# Refining a minibinder against a bacterial GIY-YIG domain protein

The surface covered by this binder consisted of exposed β-strands flanked by helices, with aromatic and aliphatic side chains lying among charged ones. It belonged to a bacterial GIY-YIG domain-containing protein, and the binder was a helical miniprotein of 77 residues.

Target sequence: MHLDQQYFVYILASGLGGTLYVGVTNDLLGRVSLHREGVGSQFTAKYGVHRLVYYEVHEEIEQAIKREKQLKRWNRAWKIRLIEDQNPNWDDLFPKLA

Starting binder: DIDFLFTPINERQYRRFRRIYRFLRRLFYRGLRAGASNSILNALEDASEILEVKSQDYLIDNGIPPELVHEGFEDIQ

Every structure and binding outcome described here was predicted by computation, and none was measured. Each design added mutations to the working design, meaning the best binder so far. Target residues are labelled as such, and all others are the binder's.

## The third helix and the target's aromatic patch

The first design carried Glu49Met, in the binder's third helix. The glutamate had rested against target Tyr21 and Phe43, hydrogen bonding to the tyrosine and forming a salt bridge with target Arg31. The mutation was a predicted gain and entered the working design. Methionine gave up both polar bonds but kept both rings and added target His35, while binder Leu5 reached target Gln42 and Lys46. A flexible, nonpolar chain probably suited these aromatic surroundings better than a charge.

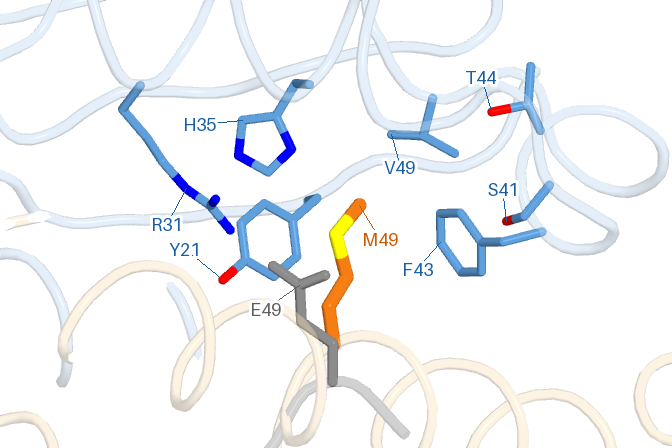
Glu49Met is shown near target Tyr21, Arg31, His35 and Phe43, with the old side chain gray, the new one orange and target residues blue. Here and below, any dashes link polar atoms that lie close in one sampled model; only those that persist from model to model count as bonds in the text.

Farther along that helix, Asp57Asn removed the charge from a residue that had a salt bridge to target Lys46 and a hydrogen bond to target Tyr47. The score hardly moved, so Asp57 stayed. Asparagine only grazed the tyrosine, suggesting that these polar bonds contributed little, as is common where water competes for them.

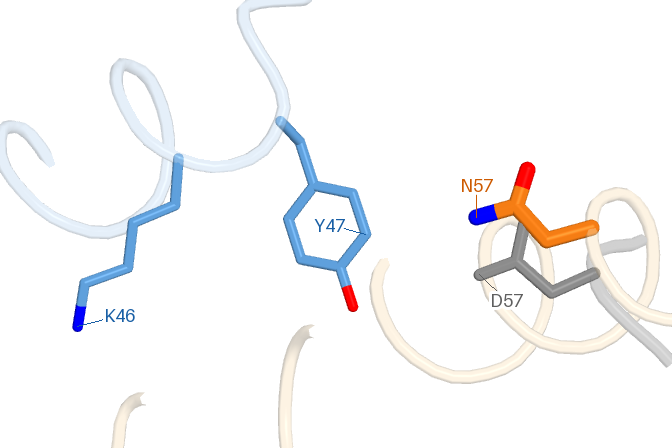
Asp57Asn is shown beside target Lys46 and Tyr47.

Phe6Tyr+Val53Phe altered the first helix, where Phe6 touched target Lys46, and the third, where Val53 met target Phe43 and Tyr47. This pair was superior by the score, and both mutations were kept. Tyr6 retained the lysine contact, while Phe53 extended across target Thr19, Tyr21 and Val49 as well as valine's partners. Fuller coverage of the patch was a plausible cause, although this design could not separate the two mutations.

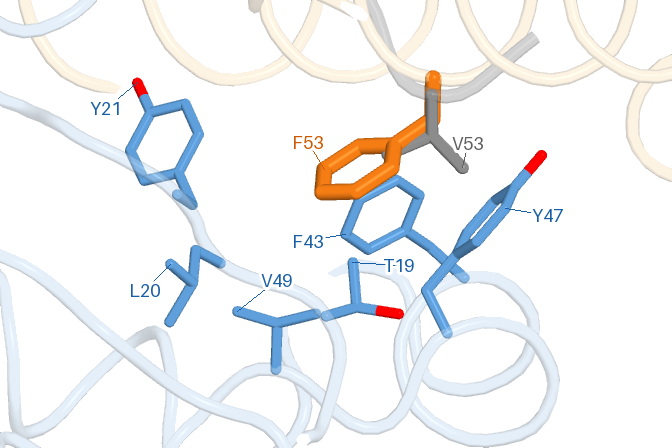
Val53Phe is shown among target Thr19, Tyr21, Phe43, Tyr47 and Val49.

## The target's basic side chains

His70Phe+Glu71Ala changed the fourth helix and the following loop. His70 had contacted target Arg73 and Asn75, and Glu71 had touched target Tyr21 and Val22 while forming salt bridges with target Lys72 and Lys79. Predicted binding was essentially unchanged, and the pair was set aside. Phe70 lay against target Thr19 and Arg76, and Ala71 against target Asn75, so new contacts may have offset those lost.

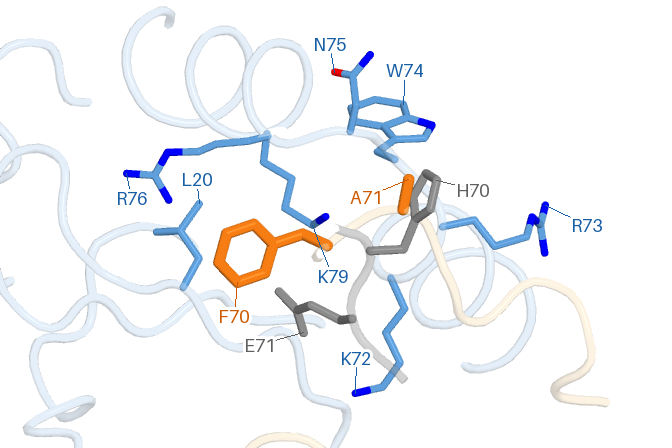
His70Phe+Glu71Ala is shown with target Lys72, Arg73, Asn75, Arg76 and Lys79.

In Asp46Thr+Gln77Glu, the third-helix aspartate had formed a salt bridge with target Arg31, while the terminal glutamine had no lasting partner. The combination was expected neither to help nor to hurt and was not adopted. Threonine hydrogen bonded to the same arginine, perhaps an adequate substitute, and Glu77 remained unengaged.

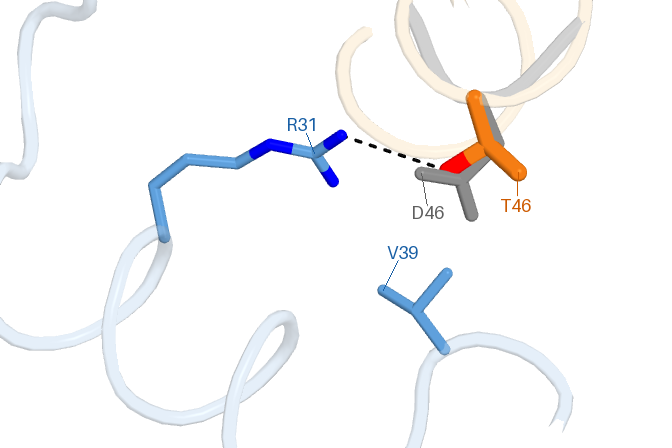
Asp46Thr is shown near target Arg31 and Val39.

Arg25Trp+Asp46Lys replaced that same partner of target Arg31, along with a second-helix arginine that paired with target Glu68 close to the positive target Lys72. The result was a predicted loss, and the working design stood. Trp25 leaned on target Lys72, while Lys46 scarcely reached target Arg31. Removing both salt bridges and placing a lysine near an arginine probably cost more than the tryptophan returned, though neither mutation was tested alone.

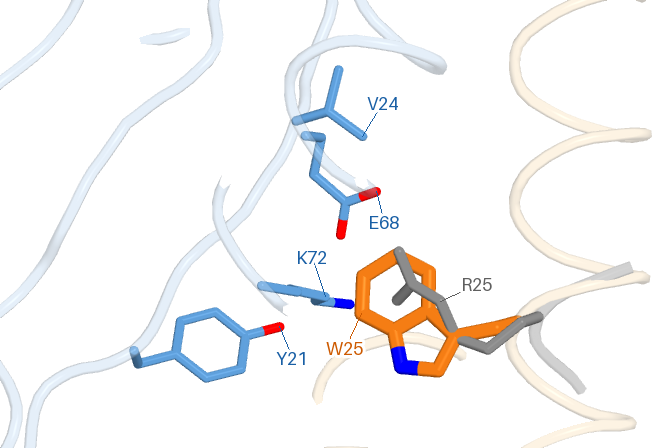
Arg25Trp is shown with target Tyr21, Val24, Glu68 and Lys72.

## Binder position 53 beside the target's rings

Phe53Leu put a smaller hydrophobic residue in place of the ring that spanned target Thr19, Tyr21, Phe43, Tyr47 and Val49. The two versions scored about alike, so phenylalanine remained. Leucine touched only target Phe43 and Tyr47, which implied that the ring's wider reach was dispensable.

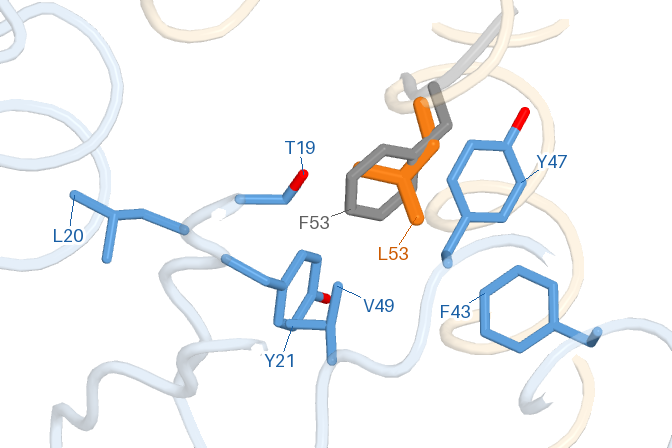
Phe53Leu is shown among target Thr19, Tyr21, Phe43, Tyr47 and Val49.

Phe53Asn exchanged the same ring, with the same partners, for a polar amide. This mutation was expected to hurt and was discarded. Asparagine met target Phe43 and Tyr47 just as leucine had, while contacts elsewhere shifted, with binder Leu5 leaving target Phe43. Since leucine and asparagine are similar in size, polarity was the likely difference: an amide pays to shed water, and a hydrophobic patch offers little in return.

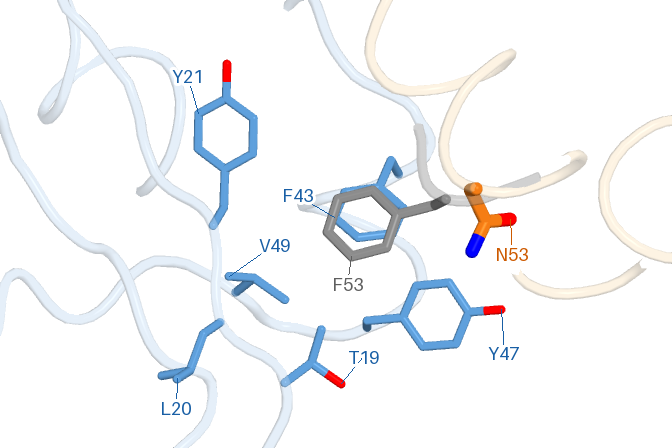
Phe53Asn is shown facing target Tyr21, Phe43 and Tyr47.

## The second helix and its neighbors

Tyr21Val+Ile76Asp involved binder Tyr21, which brushed target Lys72 from the second helix, and Ile76, which had no stable contact in the tail. Neither gain nor loss was predicted, and both were left behind. Val21 made no lasting contact, and Asp76 only skimmed target Arg73. The salt bridges from Arg25 to target Glu68 and from Glu52 to target Lys72 disappeared, hinting that neither was essential.

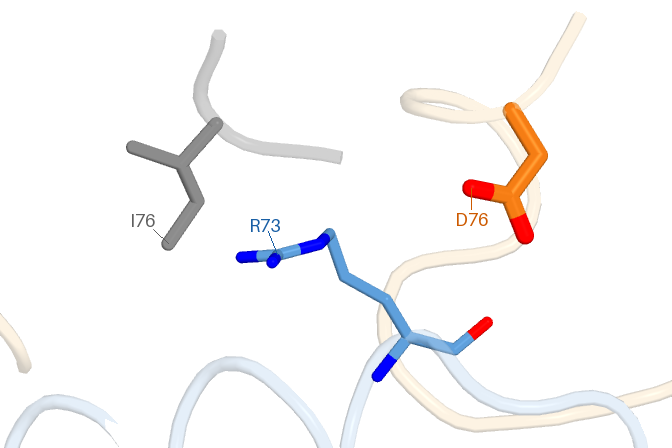
Ile76Asp is shown near target Arg73, with the old binder laid onto the new pose.

Leu32Ser+Glu52Met changed a second-helix leucine lying against target Val24, Thr25, Asn26 and Ile61, and a third-helix glutamate paired with target Lys72. By the score this was roughly a tie, leaving the working design in place. Serine kept only faint contact with target Ile61 and Ile65, whereas Met52 settled against target Tyr21. Packing gained at one site may have balanced packing lost at the other.

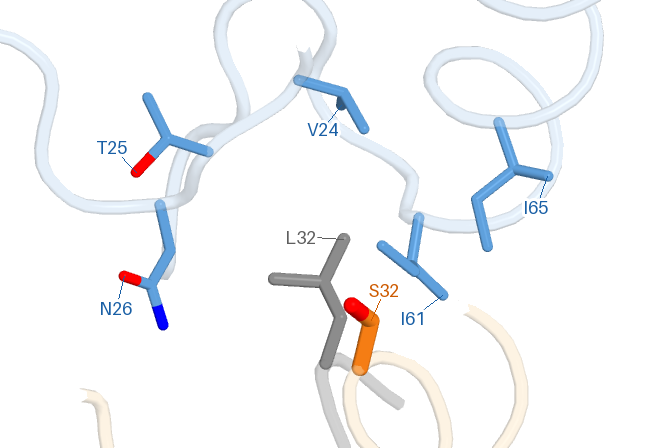
Leu32Ser is shown with target Val24, Thr25, Asn26, Ile61 and Ile65.

## The fourth helix, the tail and the interface rim

His70Phe+Phe73Asp replaced the histidine that touched target Arg73 and Asn75 and hydrogen bonded to the arginine's backbone, together with a tail phenylalanine lacking any regular partner. The pair was expected to help, and this became the working design. Phe70 rested on target Lys72 and Arg73, and Asp73 lightly touched target Lys69. Nearby, Glu67 gained target Trp74 and Asn75, and Glu74 made a backbone hydrogen bond to target Lys69. A more acidic tail may have settled better along this basic stretch, but neither mutation could be credited alone.

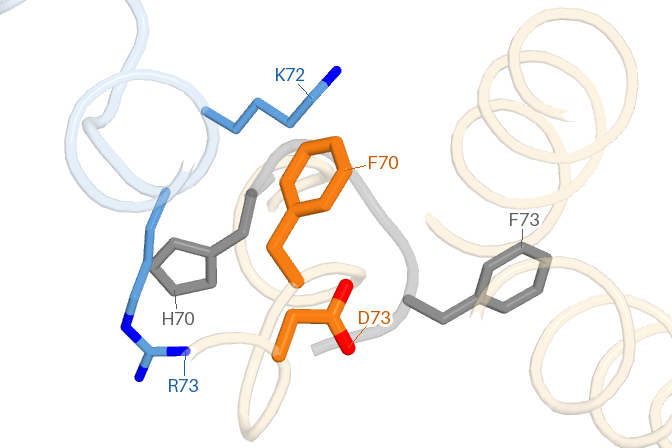
His70Phe+Phe73Asp is shown near target Lys72 and Arg73, with the old binder laid onto the new pose.

Next came Asn42Arg+Glu71Ala. In the third helix, Asn42 had hydrogen bonded to target Arg31 and touched target Leu34, while Glu71 by now had no persistent contact. The design was inferior by the score and was dropped. Arg42 kept the leucine contact but brought its positive charge close to target Arg31. Ala71 engaged target Lys72, as Phe70 lost that residue and Glu74 lost its backbone bond. Repulsion between the arginines was a likely cause, although the rearranged tail could have contributed.

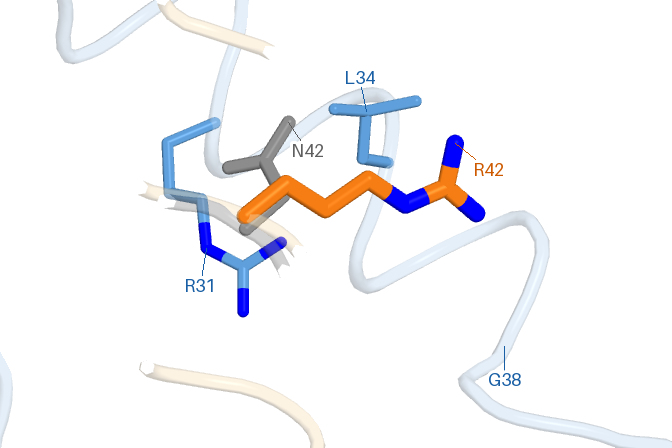
Asn42Arg is shown beside target Arg31, Leu34 and Gly38.

Ser37Pro+Phe70Glu altered an unengaged serine in the loop before the third helix and the ring resting on target Lys72 and Arg73. A predicted loss followed, so neither mutation was retained. Pro37 found no partner and Glu70 touched the same basic residues without forming a salt bridge, while Glu67 lost target Trp74 and Glu74 lost its backbone bond. Glutamate may have packed less well than a ring, or proline may have strained the loop.

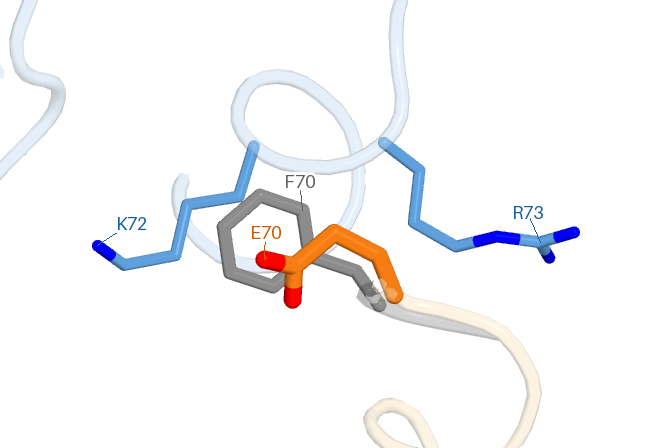
Phe70Glu is shown against target Lys72 and Arg73.

Tyr6Phe+Ser55Leu removed the hydroxyl from the ring touching target Lys46 and enlarged a third-helix serine that had no consistent contact. The prediction stayed about level, and the working design was unchanged. Phe6 held the lysine contact, and Leu55 gained none. The hydroxyl thus seemed unnecessary, pointing to Val53Phe as the likelier source of the earlier gain from Phe6Tyr+Val53Phe.

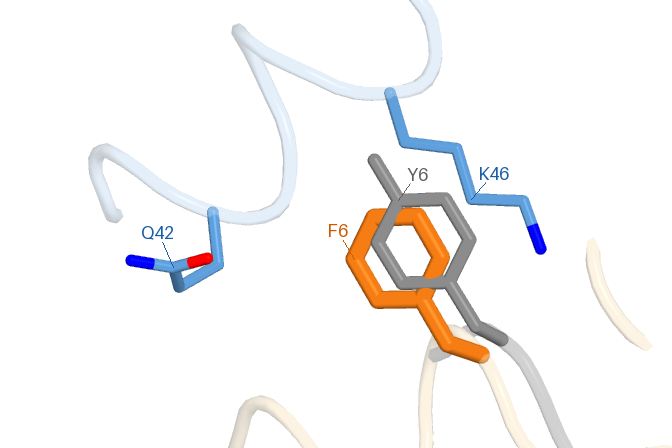
Tyr6Phe is shown near target Gln42 and Lys46.

Within the fourth helix, Glu67Tyr+Phe70His replaced the glutamate lying on target Trp74 and Asn75 and the phenylalanine lying on target Lys72 and Arg73. It made no clear difference to the score and was not carried forward. Both new residues kept their predecessors' partners. Position 70 apparently accepted either ring, which raised the possibility that Phe73Asp had mattered more than His70Phe.

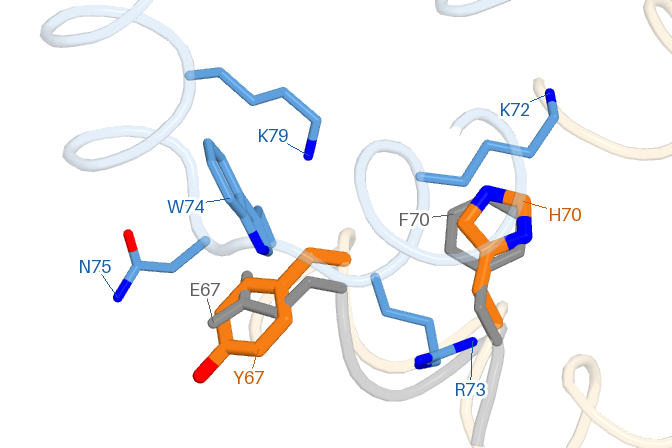
Glu67Tyr+Phe70His is shown with target Lys72, Arg73, Trp74 and Asn75.

## The target helix opposite binder position 29

Tyr29Val+Gly72Asp changed a tail glycine with no settled contact and a second-helix tyrosine that lay across target Ile65, Glu68 and Lys69, hydrogen bonding to the glutamate. Together the mutations were expected to hurt, and they were rejected. Valine reached only target Ile65, Asp72 found no partner, and Glu74 lost its backbone bond. Losing the tyrosine's broad contact was a plausible explanation, though replacing a flexible glycine could also have disturbed the tail.

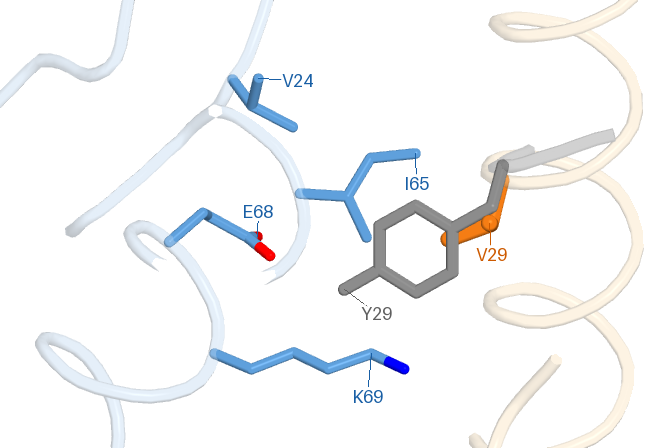
Tyr29Val is shown with target Val24, Ile65, Glu68 and Lys69.

## The interface as a whole

The best design combined Phe6Tyr+Glu49Met+Val53Phe+His70Phe+Phe73Asp. It represented a large predicted gain over the starting binder, and its interface was modelled with confidence.

Best binder: DIDFLYTPINERQYRRFRRIYRFLRRLFYRGLRAGASNSILNALEDASMILEFKSQDYLIDNGIPPELVFEGDEDIQ

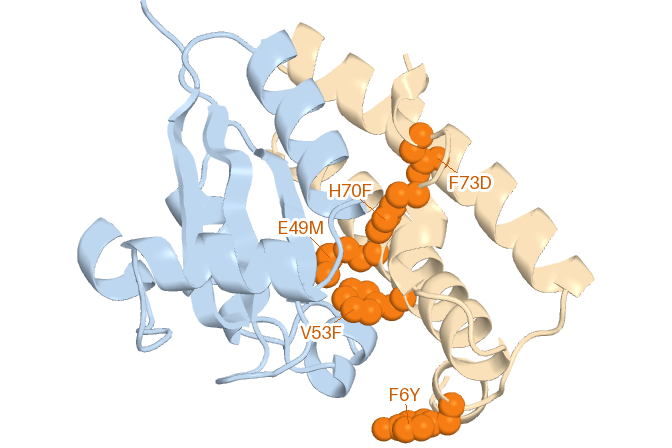
The whole complex is shown with the target pale blue, the binder pale orange and side chains that differ from the start as orange spheres.

The predictions favored hydrophobic side chains over the patch formed by target Tyr21, Phe43 and Tyr47: methionine at binder position 49, and phenylalanine or leucine at 53. These preferences had the clearest support, coming from single mutations. Around target Arg31, the favored design used neutral polar or acidic partners, namely Asn42, the unvaried Glu45, and Asp46, where threonine also seemed acceptable.

Paired mutations gave more tentative support for keeping Tyr29 against the target helix, a ring at position 70 against target Lys72 and Arg73, and aspartate at 73. Phe28, Leu32 and Arg33 extended the contact along the second helix, though only Leu32 was varied, and its loss was tolerated alongside Glu52Met. The predictions argued against glutamate at 49 and asparagine at 53 and, less certainly, against positive charges at 42 or 46, a small residue at 29 and glutamate at 70.